Q: How does a binder grip a surface where acidic and basic side chains are mixed in with greasy ones? That is the problem at this site on a Hedgehog/Intein (Hint) domain-containing protein from Jannaschia.

Target sequence: MSQPRIFAAPSANPETDVAPRPKRVSPDVEPAPRRVPALDAGPEALPCLHAGVRVQTPDGAVLVEVLKAGQRVVLHGGQEATLTNVERFVISRPDWAYRAPTWPIRVPVGALGNTAPLRLSPGMRVLLQGPAVSERCGGEVLVAIRDLVGIGGIARDRPLSDIRYFQLSLPDHALLSVEGAYCETAPAGPRLVRPEAERGAARIAFASMSGRPLLE

Starting nanobody: QVQLQESGGGLVQPGGSLRLSCAASGDFLRILSMGWYRQAPGHQRELVAVKYSTGSEKYTESVKGRFTISRDNARKMVYLQMNSLKPEDTAVYYCNALVSWRKGYVESERDYWGQGTQVTVSS

Computed backbone of the complex, before any changes:
């Protein structure tokens, strides 16, 4: 006659409520902002991939919408990293229909060396590289995809349904391998240093790579 | 913020049972799903079971028929009843909640994770 079981459930660990309310932030001495922020406060300003885009993983390319924290992705250079977070943003038709700045940017096949069309948030920065970029920009650069609209068939894309943006986070800023293009993650890299002049040089270099001069 | 606290892990013999519990607390508009993932050393975190606010459930193939997920929406709890445990079920088990809120014209959804609870099935 055998006694079944090992039963060693630990007691529930009662945690105190660890969500302490932040204290009200004391205002600085400055009473009002000197200028109204012209913020793209929504996810269109963040580095997001639209649903349907495939992200390279060690086990093959997968749709961005199925990724979760704890999964591994492939970076520029072939290294792997583990996602720390995935945040999803939805903008429905009533909200995007007259907010064209929220609309994804479509990148046709080949425009960034990509093997499939991409849909990216306007604020997604992508890697530009190659001889023209090195010559005009002094090396590789990250450029917001909205700044490439009008070149190589890259265009703002009116949605057919809800806009579904995904922001992927890693422990440190990195570039994801996305269908042969390279797209940034959160958190943002070291301070963004992108003067208007460098943006112009990047556009000109990109236009020359696309076989059409940018007409200003 | 949302916090998730798991409990109920431990050491058990093959064929035994454990019941995992997870409590959600914090501010949110609603919880869209709650569930359990697991991660063994050297492996990626994988889905075990999820229960959606619609009542739908999903299980990974290897646990179907052995594991049962349930929710207590009033208490914001999710449970995983694990029966007929096998050595391959040994892993850290993480509670997960997909939580939503609305900010302006945007509905945001984010996964939250517990710290994990170890389940060890000795051979």
């Amino acid at each position: 006659m055998s006694q079944p079981r090992i039963f060693a459930a630990p007691s529930a660990n009662p945690e105190t409520d660890v969500a302490p309310r932040p204290k009200r932030v004391s205002p600085d001495v400055e009473p009002a902002p000197r200028r109204v922020p012209a913020l793209d406060a929504g996810p269109e300003a963040l580095p997001c991939l639209h649903a349907g885009v495939r992200v390279q993983t060690p086990d093959g390319a997968v749709l961005v919408e199925v990724l979760k924290a704890g999964q591994r992705v492939v970076l520029h250079g072939g290294q792997e990293a583990t996602l720390t977070n995935v945040e999803r943003f939805v903008i429905s038709r009533p909200d995007w229909a007259y907010r064209a700045p929220t609309w994804p940017i479509r990148v046709p096949v080949g425009a960034l060396g990509n093997t499939a069309p991409l849909r990216l948030s306007p604020g997604m920065r992508v890697l530009l590289q190659g001889p023209a970029v090195s010559e005009r920009c002094g090396g590789e650069v990250l450029v917001a995809i909205r700044d490439l609209v009008g070149i190589g068939g890259i265009a703002r894309d009116r949605p057919l349904s809800d806009i579904r943006y995904f922001q992927l986070s890693l422990p440190d800023h990195a570039l994801l391998s996305v269908e042969g293009a390279y797209c940034e993650t959160a958190p943002a890299g070291p301070r963004l240093v992108r003067p208007e002049a460098e943006r112009g040089a990047a556009r000109i270099a990109f236009a020359s790579m696309s076989g059409r001069p940018l007409l200003e | 913020q949302v916090q998730l606290q798991e409990s109920g892990g431990g050491l058990v013999q093959p064929g035994g049972s454990l019941r995992l519990s997870c409590a959600a607390s914090g501010d949110f508009l609603r919880i869209l799903s709650m569930g359990w993932y697991r991660q063994a050393p050297g492996h990626q975190r994988e889905l075990v079971a999820v229960k959606y606010s619609t009542g739908s459930e999903k299980y990974t193939e290897s646990v179907k028929g052995r594991f049962t997920i349930s929710r207590d929406n009033a208490r914001k709890m999710v449970y995983l009843q694990m029966n007929s445990l096998k050595p391959e079920d040994t892993a850290v088990y993480y509670c997960n909640a997909l939580v939503s809120w609305r900010k302006g014209y945007v509905e945001s959804e984010r996964d939250y994770w517990g710290q994990g609870t170890q389940v060890t099935v000795s051979s």

A: It has to offset the charges, cover the nonpolar patches and satisfy exposed backbone groups together. Every structure here is computed, and every verdict on binding is a prediction from a modelled interface, not a measurement.

Numbering is sequential along each chain, with no antibody scheme. The binder's CDR3 loop runs along the target strand from Glu87 to Ile91, pairing backbone to backbone, and reaches the helical target residues Glu44 and Asp95. The binder's framework rests on target Lys68, Ala69 and Arg72. Each mutant is compared with its parent, the best design so far.

Q: What happens with tyrosine in place of Arg110 and asparagine in place of Asp111?

A: In CDR3, Arg110 forms a salt bridge with target Glu87, and Asp111 forms one with target Lys68. The mutant scores far below the parent and has no reliable pose. Removing both charge pairs is a plausible cause, though their shares cannot be separated.

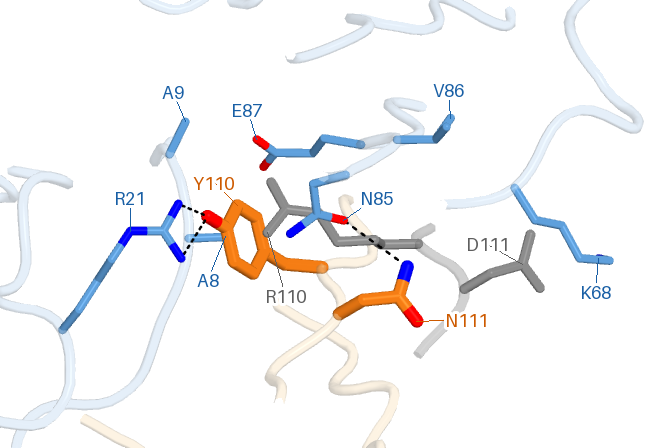
Tyrosine for Arg110 and asparagine for Asp111 near target Lys68 and Glu87, with old side chains gray, new ones orange and target residues blue. The close-ups each come from a single predicted structure, whose polar contacts are dashed; the discussion ignores those that don't recur across predictions.

Q: How about histidine in place of Tyr105, aspartate in place of Glu109 and asparagine in place of Asp111?

A: All are in CDR3. Tyr105 hydrogen-bonds to target Glu44 and lies against target Ile91, Asp95, Arg99 and Thr102. Glu109 pairs with target Arg88 through both backbone and charge, while Asp111 holds target Lys68. The calculation strongly disfavors this mutant, and its placement is uncertain. A smaller ring, a shorter acid and a lost charge could each contribute.

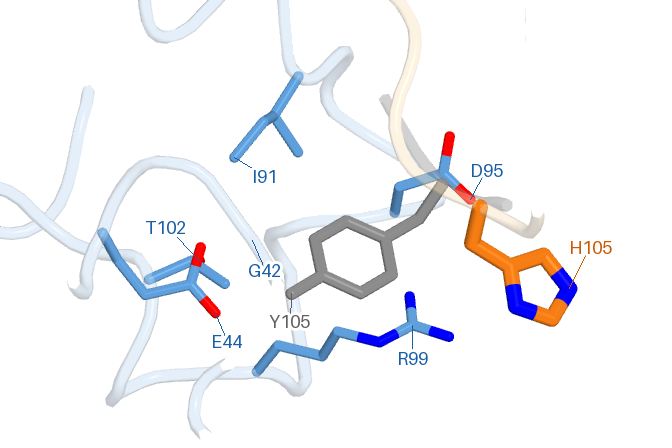
Histidine for Tyr105, overlaid on the parent's pose near target Glu44, Ile91 and Arg99.

Q: And lysine in place of Arg110?

A: Arg110 is the partner of target Glu87. The prediction is about level, so the parent stays. The pose shifts, and Lys110 only grazes target Asn85. Keeping the charge does not keep the salt bridge, which appears dispensable in this setting.

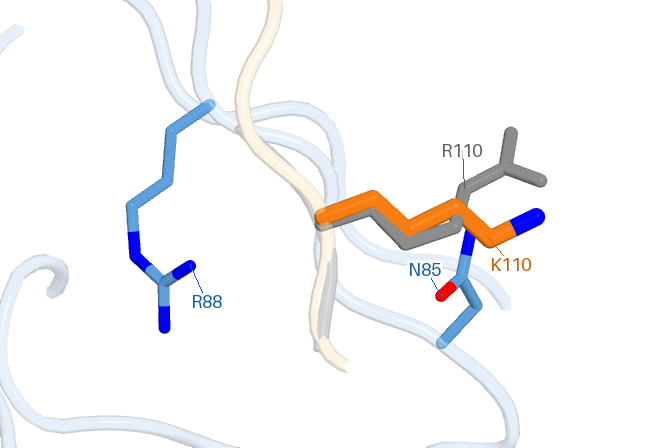
Lysine for Arg110 near target Asn85 and Arg88, with the parent overlaid on the new pose.

Q: What does glutamine in place of Tyr105 do?

A: The tyrosine sits among target Ile91, Asp95, Arg99 and Thr102, bonded to target Glu44. This mutant comes out far behind in the prediction, without a dependable pose. Glutamine can form hydrogen bonds, but probably cannot match the reach and broad packing face of a phenol ring.

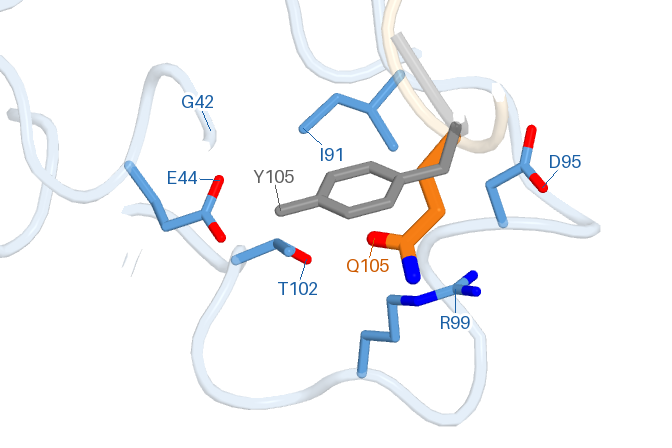
Glutamine for Tyr105, overlaid on the parent's pose near target Glu44, Asp95 and Arg99.

Q: Suppose there is tryptophan in place of Ser108 and methionine in place of Asp111?

A: Ser108, in CDR3, rests against target Phe89, and Asp111 offsets the charge of target Lys68. The pair scores below the parent, and no convincing arrangement emerges. Tryptophan may be too bulky, or the lost salt bridge may be responsible.

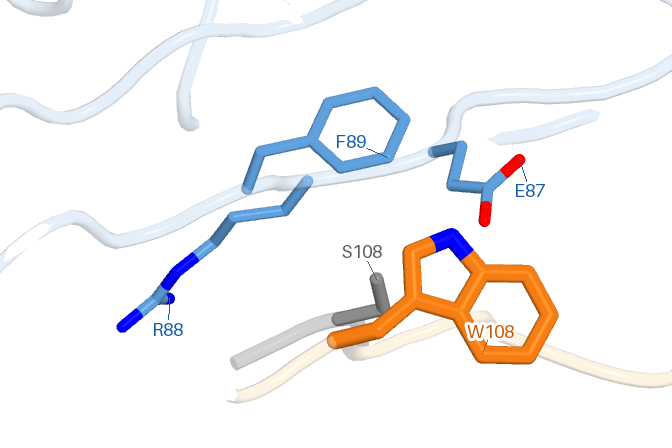
Tryptophan for Ser108, overlaid on the parent's pose beside target Glu87, Arg88 and Phe89.

Q: What about glycine in place of Tyr105?

A: That removes the side chain lying between target Glu44 and Ile91. The mutant is heavily disfavored by the calculation and cannot be placed with confidence. Glycine offers neither the packing nor the hydroxyl, and may loosen the loop too. With the glutamine result, this marks Tyr105 as a likely anchor.

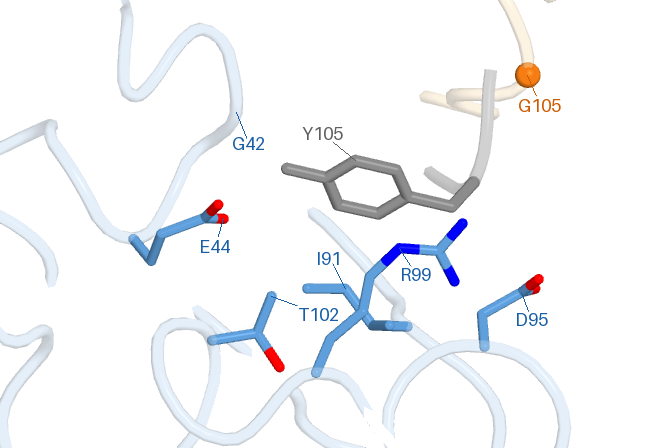
Glycine for Tyr105, overlaid on the parent's pose near target Glu44, Ile91 and Thr102.

Q: And phenylalanine in place of Tyr105, with isoleucine in place of Glu109?

A: Tyr105 offers its hydroxyl to target Glu44, and Glu109 its carboxylate to target Arg88. The result falls far below the parent, with the pose unresolved. The ring survives, but both polar groups are gone, and either loss could matter.

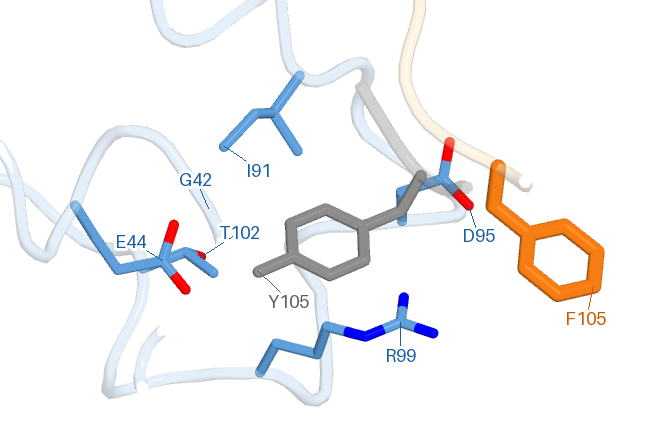
Phenylalanine for Tyr105, overlaid on the parent's pose near target Glu44, Ile91 and Arg99.

Q: How does isoleucine in place of Glu107 fare, together with tyrosine in place of Arg110?

A: Glu107, in CDR3, makes a backbone hydrogen bond with target Val90, and Arg110 pairs with target Glu87. This mutant comes out ahead in the prediction and becomes the parent, carrying both mutations forward.

Ile107 keeps the backbone bond, while Tyr110 has no lasting contact. The pose shifts, and target Arg88 trades its salt bridge with binder Glu109 for one with Asp111. Isoleucine's branched side chain suits a strand and may steady the pairing, but neither mutation is isolated here.

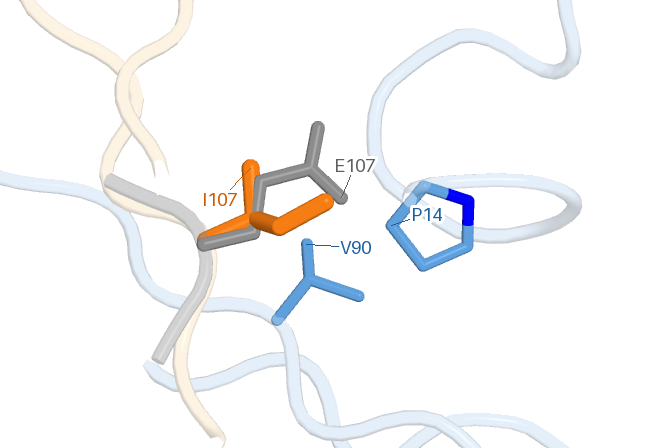
Isoleucine for Glu107 near target Pro14 and Val90, with the earlier binder overlaid on the new pose.

Q: What of lysine in place of Arg30, aspartate in place of Tyr105 and methionine in place of Glu109?

A: Arg30, in CDR1, has no steady contact. Tyr105 occupies its niche by target Glu44, and Glu109 lies along target Arg88. The calculation puts this mutant far behind and finds no trustworthy pose. Aspartate would give up the ring and bring negative charge near target Glu44 and Asp95, although the other mutations may add to the loss.

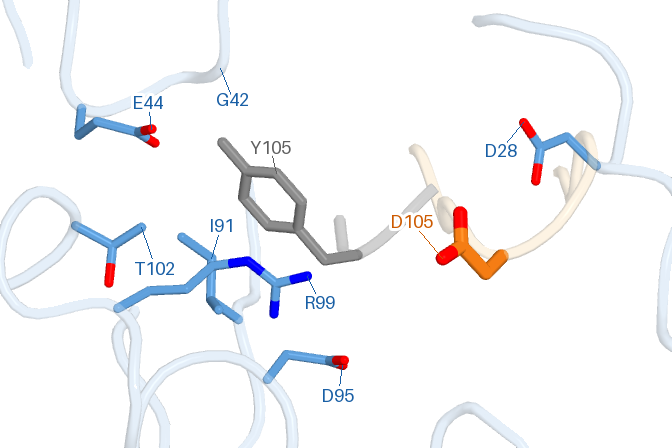
Aspartate for Tyr105, overlaid on the parent's pose near target Glu44, Asp95 and Arg99.

Q: And alanine in place of Gly104?

A: This CDR3 glycine makes no regular contact with the target. The mutant scores about even with the parent, which is kept. Ala104 also stays clear of the target. The modelled pose is different, so a similar outcome need not mean similar geometry.

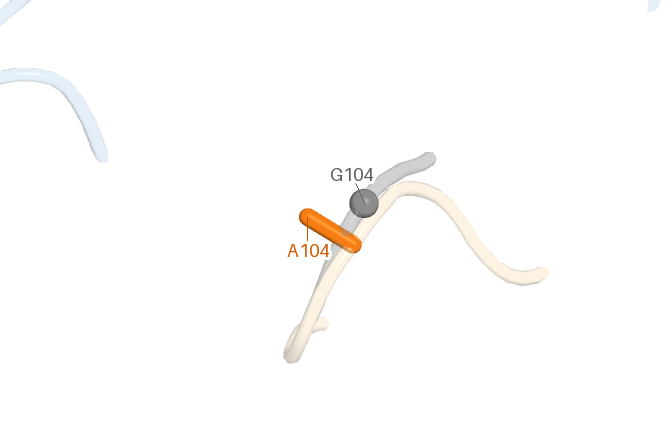
Alanine for Gly104, with the parent overlaid on the new pose and no target residue close enough to draw.

Q: What follows from asparagine in place of Asp27, aspartate in place of Trp101 and tryptophan in place of Asp111?

A: Asp27 in CDR1 and Trp101 in CDR3 lack steady target contacts, whereas Asp111 now bridges to target Lys68 and Arg88. The combination is sharply disfavored by the calculation, and its pose is in doubt. A large neutral ring is probably a poor substitute for an acid between positive charges, but losing Trp101 could also disturb the loop's shape.

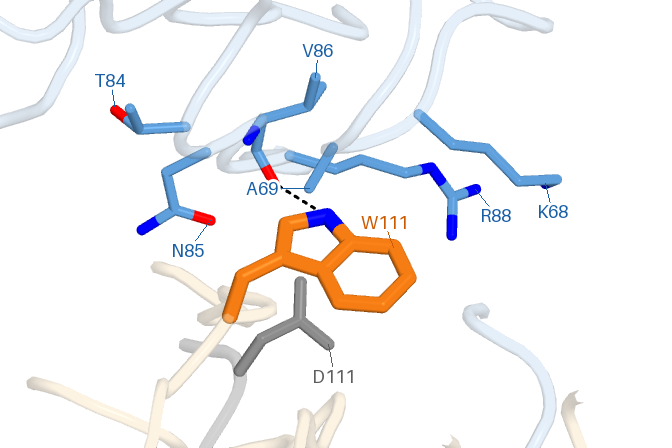
Tryptophan for Asp111 near target Lys68, Ala69 and Arg88.

Q: What about asparagine in place of Gly104?

A: The glycine has no stable partner on the target. The prediction barely moves, and the parent is unchanged. The pose shifts, and Asn104 finds no partner either. This position seems to tolerate a modest side chain without profiting from it.

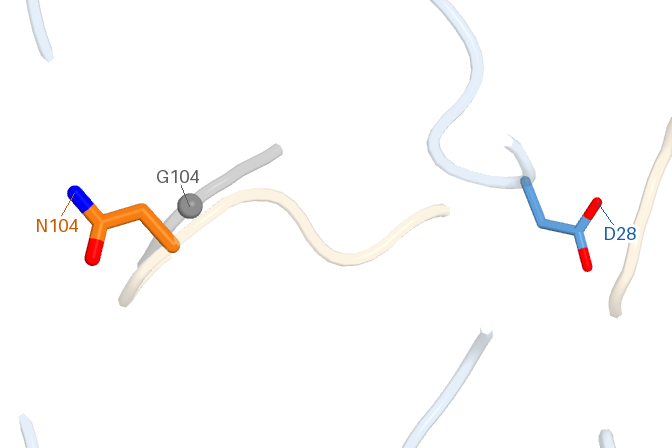
Asparagine for Gly104 near target Asp28.

Q: And phenylalanine in place of Tyr105, with threonine in place of Ser108?

A: Tyr105 is bonded to target Glu44, while Ser108 just brushes target Arg88 and Phe89 in this parent. The mutant scores well below it, by a large margin, and has no settled pose. Both phenylalanine mutants fare poorly, which suggests that the hydroxyl matters, though each carries another mutation.

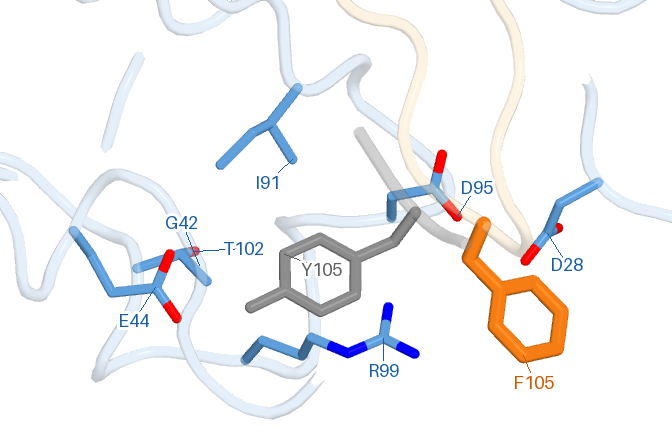
Phenylalanine for Tyr105, overlaid on the parent's pose near target Glu44, Asp95 and Thr102.

Q: How does serine in place of Thr54 compare?

A: Thr54 lies in CDR2 and does not consistently touch the target. The calculation has no real preference, so the parent stands. The pose moves, but Ser54 remains unengaged, and the missing methyl group apparently matters little.

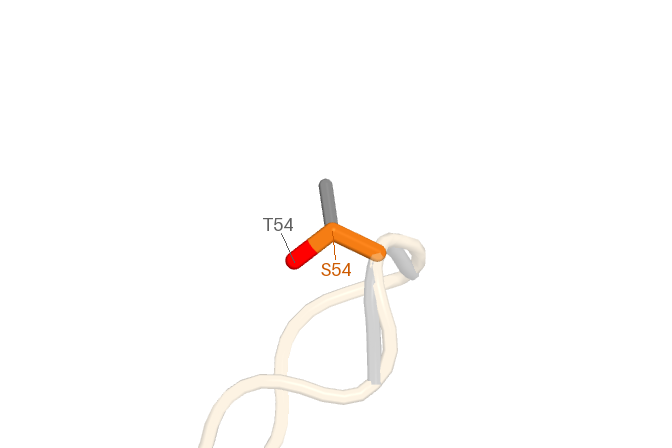
Serine for Thr54, with the parent overlaid on the new pose and no target residue near enough to show.

Q: What happens with arginine in place of Leu29, lysine in place of Arg102 and isoleucine in place of Ser108?

A: Leu29, in CDR1, has no steady contact. In CDR3, Arg102 forms a salt bridge with target Asp95, and Ser108 skims target Arg88 and Phe89. This mutant is favored by the calculation, and all three mutations pass into the new parent.

In the shifted pose, Arg29 remains uninvolved, Lys102 preserves the bridge, and Ile108 packs against target Phe89. Covering that aromatic ring with a nonpolar side chain is a reasonable explanation, but the credit belongs to the set.

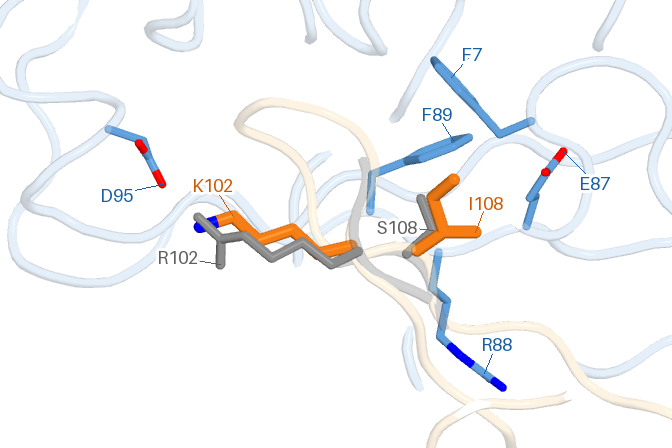
Isoleucine for Ser108 and lysine for Arg102 near target Phe89 and Asp95, with the earlier binder overlaid on the new pose.

Q: And arginine in place of Tyr110?

A: In this parent, Tyr110 leans on target Pro4, Asn85 and Glu87. The mutant scores above it and takes over as parent.

Arg110 restores the salt bridge with target Glu87, and the pose adjusts. Binder Arg45 gains a backbone bond with target Gly70, Ile107 packs on target Val90, and target Arg88 switches from binder Asp111 back to Glu109. Since lysine earlier held level without the bridge, the gain may reflect this wider reseating as well as the charge pair. It also hints that Ile107 drove the earlier gain it shared with Tyr110.

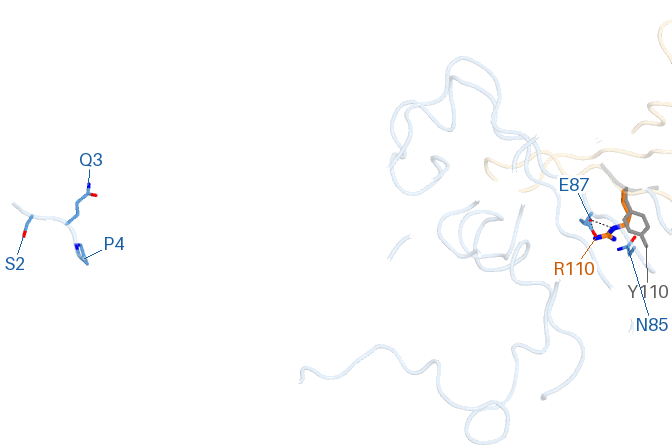
Arginine for Tyr110 near target Pro4, Asn85 and Glu87.

Q: What about isoleucine in place of Val106 and tyrosine in place of Arg110?

A: Val106, in CDR3, nestles against target Pro43 and Phe89, and Arg110 pairs with target Glu87. The mutant comes out behind in the prediction, so neither mutation is kept.

Ile106 touches the same residues as valine, and Tyr110 hydrogen-bonds to and packs on target Glu87. However, the pose shifts, costing binder Arg45 its bond to target Gly70, Lys102 its bridge to target Asp95, and Tyr105 its packing on target Glu44. This fits the preference for arginine over tyrosine just seen, leaving the effect of Ile106 unclear.

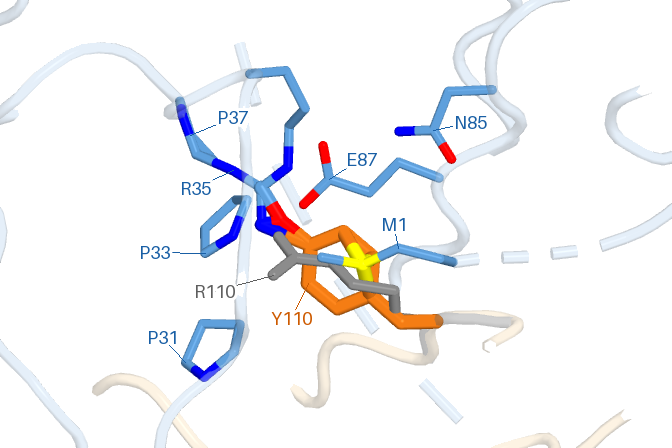
Tyrosine for Arg110 near target Asn85 and Glu87, with the parent overlaid on the new pose.

Q: And isoleucine in place of Lys58?

A: Lys58, in CDR2, makes no persistent target contact. The two designs score about alike, and the parent remains. Despite a shift in pose, Ile58 gains no contact, which probably explains the indifference.

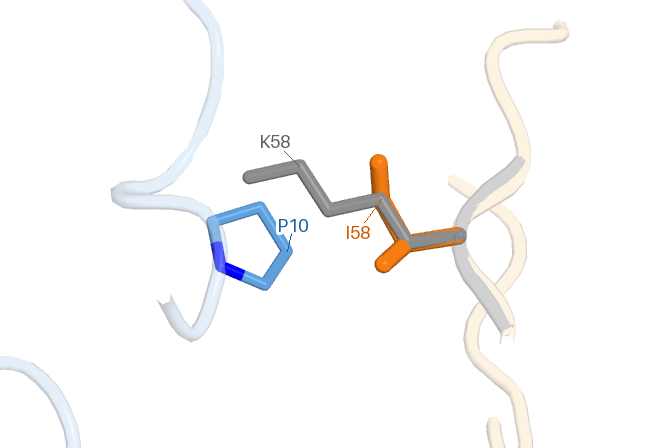
Isoleucine for Lys58 near target Pro10, with the parent overlaid on the new pose.

Q: Which design is best overall?

A: It has arginine in place of Leu29, lysine in place of Arg102, and isoleucine in place of both Glu107 and Ser108. It scores far above the starting nanobody, and its interface is predicted with confidence.

Final sequence: QVQLQESGGGLVQPGGSLRLSCAASGDFRRILSMGWYRQAPGHQRELVAVKYSTGSEKYTESVKGRFTISRDNARKMVYLQMNSLKPEDTAVYYCNALVSWKKGYVIIERDYWGQGTQVTVSS

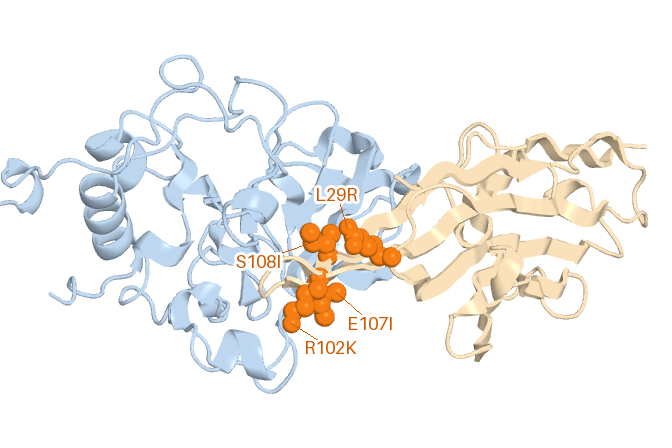
The whole final complex, with the target pale blue, the binder pale orange and side chains that differ from the start as orange spheres.

Q: So what does this target want from a binder?

A: The predictions favor a CDR3 whose backbone pairs with target Val90 and Arg88 through binder positions 107 and 109, anchored by tyrosine at 105, with its ring against target Ile91 and Arg99 and its hydroxyl toward target Glu44. Branched nonpolar side chains at 106 to 108 cover target Pro43, Phe89 and Val90, although the isoleucines arrived only alongside other mutations.

Around that core, the favored design matches charges: binder Lys102 to target Asp95, Glu109 to target Arg88, Arg110 to target Glu87, and Asp111 to target Lys68. Its framework adds Tyr37 and Trp113 against target Lys68, and Gln44 and Arg45 along target Gly70 to Arg72.

The predictions argue most clearly against replacing Tyr105, and prefer arginine to tyrosine at 110. Every mutant that alters Glu109 or Asp111 also falls behind, though always with other mutations present. The substitutions tried at binder positions 54, 58 and 104, which lack steady contacts, offer no predicted gain.